# Reading a nanobody interface with a Rahnella tail fiber assembly protein

The target is a tail fiber assembly protein from Rahnella, or possibly one domain of it.

Target sequence: MKIQSYGPFTVRNKLTDEELTLAQNHGIVFIEDTHGNDWYQLQKRFSKDTLKIVYEESNGLIISASHDASTLWPQSFCITELKEFTDNFTLPVSGGNWTFDGNKIVARVYTPLENQEIADEKKRELLDKATNIITPLQDAKELAMASEDELVTLKDWMIFRILVNRIDTSTAPDITWPEIPA

The site combines a stretch around His26, Gly27 and Val29, a strand carrying Ile63 and Ser64, and the segment from Ser70 to Phe77, with Val11, Gly95 and Gly96 also contributing. The binder is a 126-residue nanobody that begins without a reliable predicted placement on the target.

Starting binder sequence: QVQLVESGGGLVQAGGSLRLSCAVSGRILFIGLMGWFRQAPGKEREFVATILWDSGLTLYADSVKGRFTISRDTAKNMVFLQMNSLKIEDTALYYCAVQGAGGPIGMNDPNFMQYWGQGTQVTVSS

Predicted complex (target, then binder):
Amino acid sequence: MKIQSYGPFTVRNKLTDEELTLAQNHGIVFIEDTHGNDWYQLQKRFSKDTLKIVYEESNGLIISASHDASTLWPQSFCITELKEFTDNFTLPVSGGNWTFDGNKIVARVYTPLENQEIADEKKRELLDKATNIITPLQDAKELAMASEDELVTLKDWMIFRILVNRIDTSTAPDITWPEIPA
Amino acid sequence: QVQLVESGGGLVQAGGSLRLSCAVSGRILFIGLMGWFRQAPGKEREFVATILWDSGLTLYADSVKGRFTISRDTAKNMVFLQMNSLKIEDTALYYCAVQGAGGPIGMNDPNFMQYWGQGTQVTVSS
Repeated sequence: MKIQSYGPFTVRNKLTDEELTLAQNHGIVFIEDTHGNDWYQLQKRFSKDTLKIVYEESNGLIISASHDASTLWPQSFCITELKEFTDNFTLPVSGGNWTFDGNKIVARVYTPLENQEIADEKKRELLDKATNIITPLQDAKELAMASEDELVTLKDWMIFRILVNRIDTSTAPDITWPEIPA
Repeated sequence: QVQLVESGGGLVQAGGSLRLSCAVSGRILFIGLMGWFRQAPGKEREFVATILWDSGLTLYADSVKGRFTISRDTAKNMVFLQMNSLKIEDTALYYCAVQGAGGPIGMNDPNFMQYWGQGTQVTVSS
């Protein structure tokens, strides 16, 4: 089956009188693909049973996906609809983990540098989170105001922060992240 | 997780100026629209100014036209609001907002905005 794709979409400035009223009163933006297909009209032509995917033309990166096209905004991207997709794929799309190869959804292949950058960001976020939790608990301990439960929580998060700090992100994606304390 | 961080609010005399900034942090795949809304005590959140991310097209509320200027830095994922000739009526909590890929863009409608900041207070005194 031939897969029909549309896009990339760009802002359309040539508006009917009704469209101009919507734009002026509500700031509604209109977009069209390279063949002049209006997005609001085009979405009515999709099947309700298919998954619509919004993707970057140059590399296939999937930006968003939904079974309901009206929840998607393909400006600067392409869109297509798929009847079947891999069991591993899950909604909502986040983190840029999926690409479209022209036929199907596939897992994105990251370079070693990209893998390390993702791991560095995660490490920083986990360290910041731990510090934000630890700091007030340490204050409570120093002032003899900490409950027994707070002291246990403090110790668990301090251990977590030590373990995260020791992670070597150059080994990404082969990293075992410590479990986040309860 | 996408976070919006506003700064630049404060107390200013009527006729004065302030410049607000907002930065997007976290992993956002697409920005369609960014801008500013405000909420005075006891009132609904209202549109101030927005900018289409790709084209730079702007829209302003009538009450701020000629006094406020929105601009963007696409490299840093930042938006700015230069507020000149401030009036007592401009006193409000100013929110940064972003519309990403999650539905149609309405440049002046807060209900279309996907992400919101915590707000920065602007207080204009006589």

All structures and effects described here come from computation, and none has been measured. Residues are numbered sequentially along each chain, rather than by an antibody scheme. Each variant is compared with the parent sequence, meaning the best design up to that point.

## 1. Position 103

Computationally, the binder carrying glycine 103 to tyrosine, in CDR3, binds far more favorably than the parent sequence. It now settles into a defined position, with the new ring against target Ser64. The ring may supply missing contact surface, and replacing glycine may also restrain the loop. This variant becomes the parent sequence.

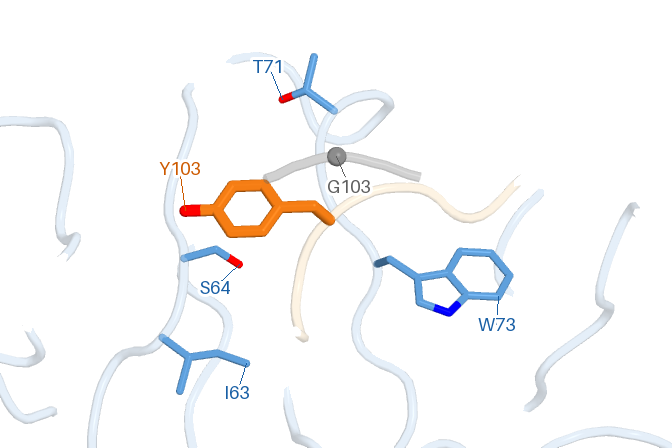
Glycine 103 to tyrosine near target Ile63, Ser64, Thr71 and Trp73, with the old binder overlaid on the new pose, the old residue gray, the new orange and the target blue. In every panel, a dashed line is a polar contact in that particular model; the text counts only contacts that most of the models share.

## 2. Position 102

Glycine 102 to isoleucine is predicted to be strongly affinity-lowering. The backbone of binder Gly102 hydrogen-bonds to target Ser64 and to the backbone of target Trp73, whereas the variant has no reliable placement at all. Such a close approach probably leaves no room for a branched side chain. Glycine stays.

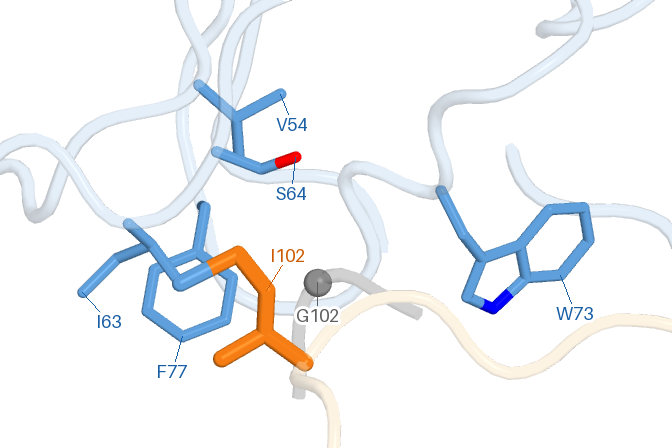
Glycine 102 to isoleucine beside target Ile63, Ser64, Trp73 and Phe77.

## 3. Positions 103 and 108

The model suggests that tyrosine 103 to phenylalanine with asparagine 108 to serine leaves affinity far lower than before. Phe103 only grazes target Ser64, where tyrosine rested against it. Asn108 lay against target His26 and hydrogen-bonded to the backbone of target Asn25, but the shorter serine hardly reaches the surface. Either loss could matter, and both replacements are dropped.

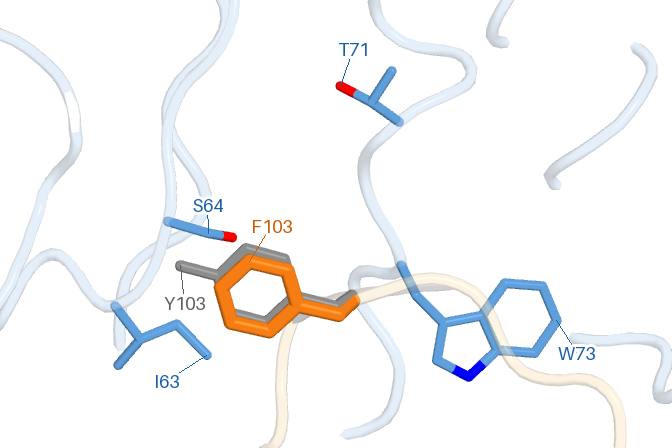
Tyrosine 103 to phenylalanine near target Ser64, Thr71 and Trp73.

## 4. Positions 52 and 105

If you change leucine 52 to methionine in CDR2 and isoleucine 105 to proline, predicted binding goes down. Met52 preserves the contact with target Val29. Pro105 keeps target Trp73 but loses Val29, and binder Met107 loses its backbone hydrogen bond to target Gly27 and its packing on Gly27 and Val29. Proline may distort the loop, though its effect is not isolated. Neither replacement is kept.

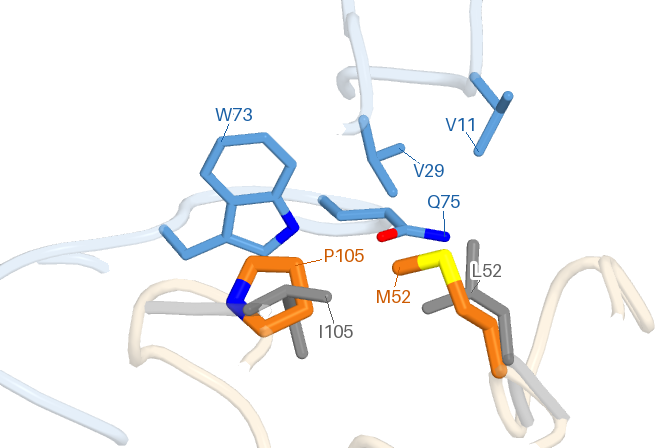
Leucine 52 to methionine and isoleucine 105 to proline around target Val29, Trp73 and Gln75.

## 5. Positions 54 and 101

With aspartate 54 to tyrosine and alanine 101 to glycine, the binder's hold is expected to loosen sharply. In the parent sequence, Asp54 hydrogen-bonds to target Ser76 and the methyl group of Ala101 rests on target Phe77. The variant gives up both side chains and can no longer be placed reliably. The blame cannot be divided, and the pair is discarded.

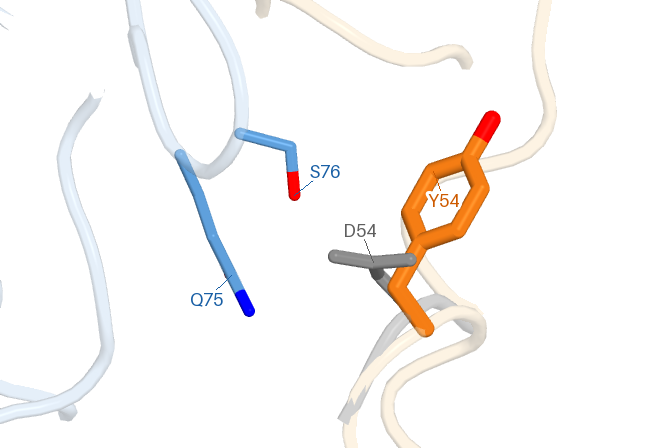
Aspartate 54 to tyrosine beside target Gln75 and Ser76.

## 6. Positions 102 and 108

In the calculation, glycine 102 to leucine with asparagine 108 to aspartate compares very unfavorably with the parent sequence. No dependable pose remains to support the bonds from Gly102 to target Ser64 and Trp73, or from Asn108 to target Asn25. Crowding at 102 would fit variant 2, but aspartate also lacks asparagine's side-chain hydrogen-bond donor. The parent sequence stands.

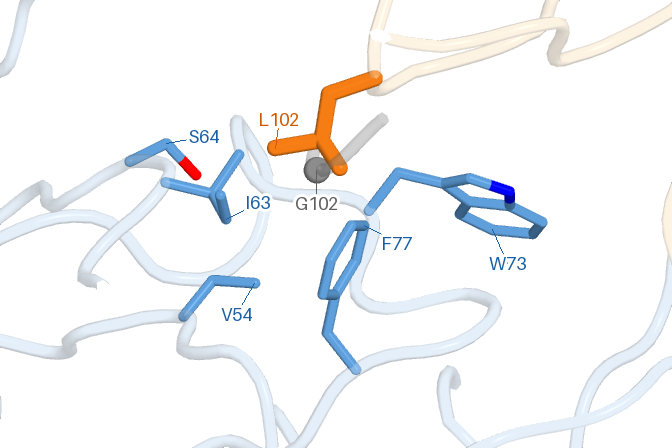
Glycine 102 to leucine beside target Ile63, Ser64, Trp73 and Phe77.

## 7. Positions 52 and 106

Leucine 52 to isoleucine with glycine 106 to alanine is predicted to be affinity-preserving. Ile52 meets target Val29 as leucine did. Gly106 only brushed target Gly27, and alanine does little more against Gly27 and His26. These conservative replacements seem to leave the interface much as it was, and neither is carried forward.

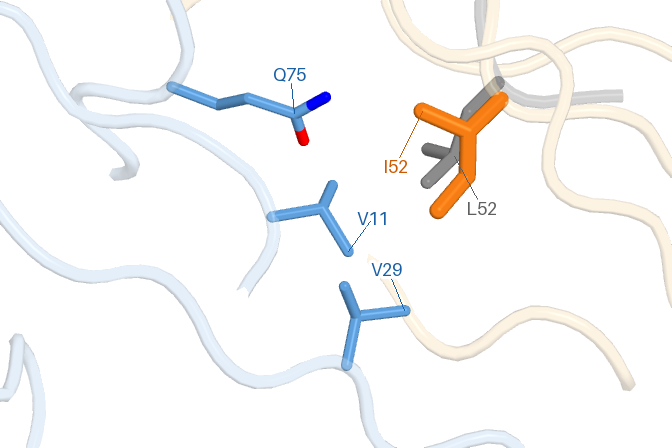
Leucine 52 to isoleucine near target Val11, Val29 and Gln75.

## 8. Position 105

The model suggests that isoleucine 105 to tyrosine leaves affinity much lower. Tyrosine retains the contacts with target Val29 and Trp73 and even adds a hydrogen bond to target Gln75. Elsewhere, binder Arg27 loses a hydrogen bond to the backbone of target Gly95. These contacts do not readily explain so large a drop, but they show that an added bond is no guarantee of improvement. Isoleucine stays.

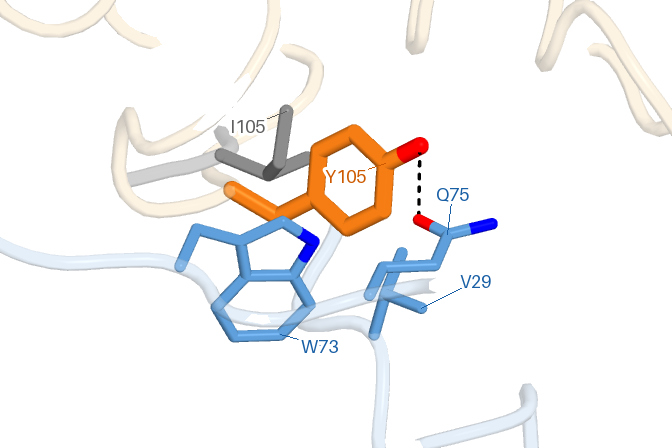
Isoleucine 105 to tyrosine among target Val29, Trp73 and Gln75.

## 9. Position 106

Change glycine 106 to isoleucine, and computed binding goes up. Where glycine scarcely met target Gly27, isoleucine lies against both Gly27 and target Ile28, although binder Pro104 loses contact with target Leu72. A larger hydrophobic side chain probably covers surface that alanine could not reach in variant 7. This variant becomes the parent sequence.

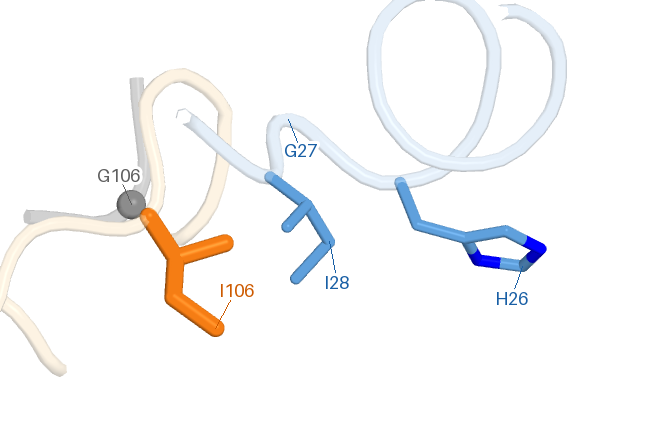
Glycine 106 to isoleucine beside target His26, Gly27 and Ile28.

## 10. Positions 30 and 103

With phenylalanine 30 to leucine in CDR1 and tyrosine 103 to proline, the predicted hold loosens greatly. The smaller Leu30 keeps target Ile63 and Phe77 but loses Leu61. Pro103 gives up the packing on target Ser64, binder Gly102 loses its hydrogen bond to that serine, and binder Leu29 leaves target Gly96. Both CDR1 and CDR3 are disturbed, so neither replacement can be singled out, and both are dropped.

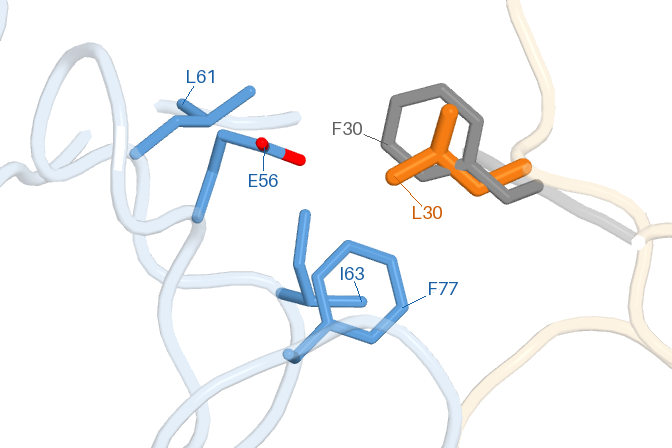
Phenylalanine 30 to leucine near target Leu61, Ile63 and Phe77.

## 11. Position 27

Computationally, the binder carrying arginine 27 to tryptophan binds comparably to the parent sequence. Arg27 by now makes only glancing contact with target Gly95, while the broad tryptophan ring rests on it. The extra contact brings no evident benefit, perhaps because it is peripheral. Arginine stays.

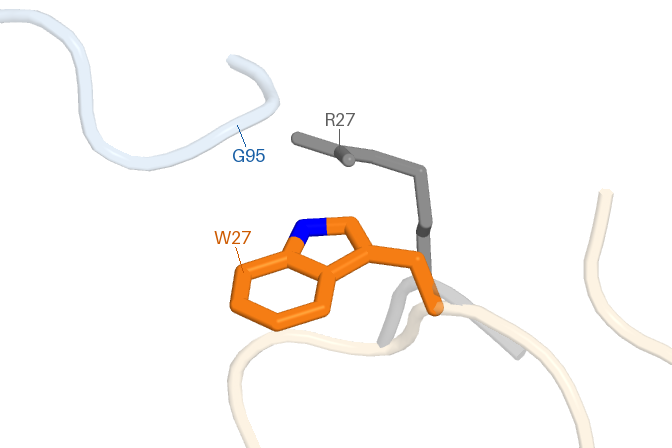
Arginine 27 to tryptophan beside target Gly95.

## 12. Positions 101 and 104

Alanine 101 to tryptophan with proline 104 to isoleucine is modelled as strongly affinity-lowering. Trp101 extends the contact on target Phe77 to Ser76. Ile104 keeps proline's packing on target Thr71, adds a backbone hydrogen bond to it and reaches target Trp73. However, binder Ile106 loses target Ile28. The contacts hardly account for the drop, though the added bulk may strain the loop. Neither replacement is kept.

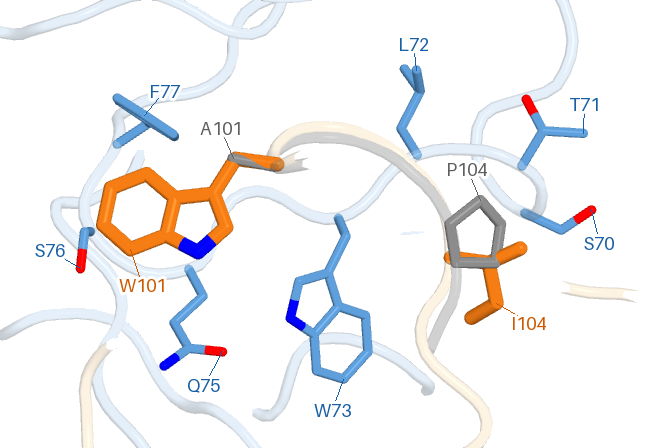
Alanine 101 to tryptophan and proline 104 to isoleucine along target Thr71, Trp73, Ser76 and Phe77.

## 13. Positions 55 and 104

The model suggests that serine 55 to valine with proline 104 to alanine leaves affinity higher than before. Val55 makes hydrophobic contact with target Val11, which serine only skimmed. Ala104 still rests on target Thr71 and gains a backbone hydrogen bond to it, plausibly through the amide hydrogen that proline lacks. Ile104 made that bond too, so it does not ensure a gain.

Nearby, binder Leu52 shifts from target Val29 to Trp73, binder Leu57 and Ile105 engage Val29, and binder Phe30 leaves target Phe77. The two replacements share the credit, and both enter the parent sequence.

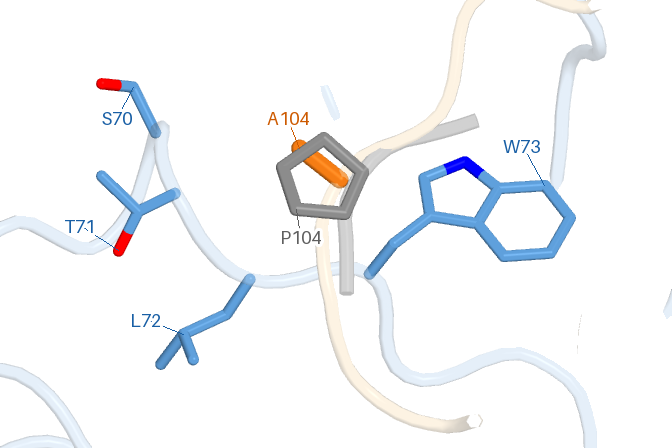
Proline 104 to alanine beside target Ser70, Thr71, Leu72 and Trp73.

## 14. Positions 27 and 102

If you change arginine 27 to leucine and glycine 102 to aspartate, predicted binding falls steeply. Leu27 loses arginine's faint contact with target Gly95, and Asp102 makes neither of glycine's bonds to target Ser64 and Trp73. Binder Leu52, Leu57 and Tyr103 also lose their packing, although binder Phe30 regains target Phe77. Given variant 2, position 102 is the likelier cause. Both replacements are discarded.

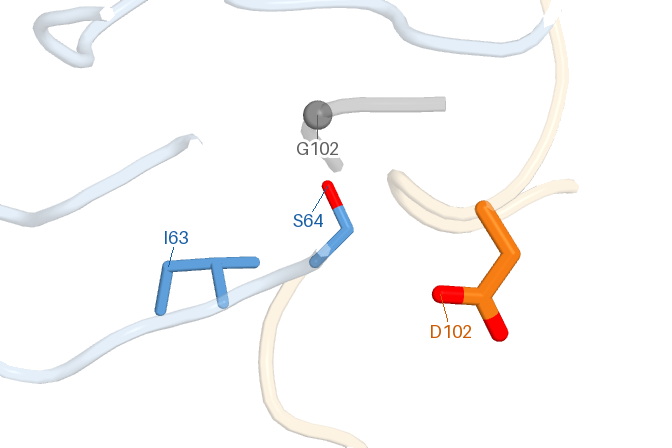
Glycine 102 to aspartate near target Ile63 and Ser64, with the old binder overlaid on the new pose.

## 15. Position 106

With isoleucine 106 to tyrosine, the binder's hold is expected to stay about the same. Isoleucine in the current parent sequence lies against target Gly27, whereas tyrosine lies against target Ile28. One contact apparently substitutes for the other, suggesting that this position accepts large side chains of different shapes. Isoleucine stays.

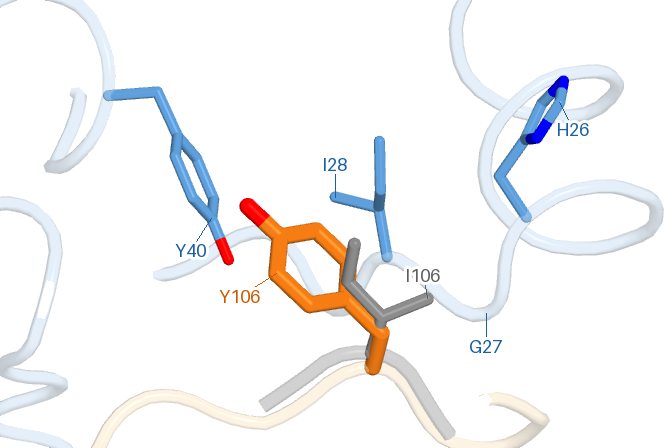
Isoleucine 106 to tyrosine near target His26, Gly27, Ile28 and Tyr40.

## What the target favors

The best design is variant 13, which carries Val55, Tyr103, Ala104 and Ile106. It has a confidently modelled interface and is predicted to bind far better than the starting nanobody.

Final binder sequence: QVQLVESGGGLVQAGGSLRLSCAVSGRILFIGLMGWFRQAPGKEREFVATILWDVGLTLYADSVKGRFTISRDTAKNMVFLQMNSLKIEDTALYYCAVQGAGYAIIMNDPNFMQYWGQGTQVTVSS

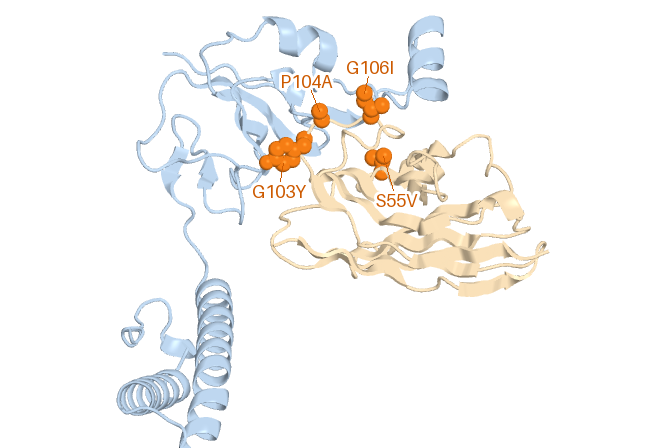
The final complex, with the target pale blue, the binder pale orange and the side chains that differ from the start as orange spheres.

The predictions favor a CDR3 that lies close enough to the target to bond through its backbone: binder Gly102 to target Ser64 and Trp73, binder Ala104 to target Thr71, and binder Met107 to target Gly27. Around these bonds, they favor tyrosine at 103 against target Ser64, isoleucine at 105 between target Val29 and Trp73, and a large side chain such as isoleucine or tyrosine at 106. Binder Ala101 and Asn108 flank this stretch, on target Phe77 and His26.

The other loops add mostly hydrophobic support. Binder Leu29 and Phe30 cover target Ile63, while binder Leu52, Val55 and Leu57 meet target Trp73, Val11 and Val29, respectively. Binder Asp54 supplies hydrogen bonds to target Gln75 and Ser76.

The predictions argue most clearly against a bulky side chain at binder position 102 and tyrosine at 105. Proline at 103 or 105, joint enlargement of 101 and 104, and replacement of Phe30, Asp54 or Asn108 also call for caution, though these are tested only in pairs.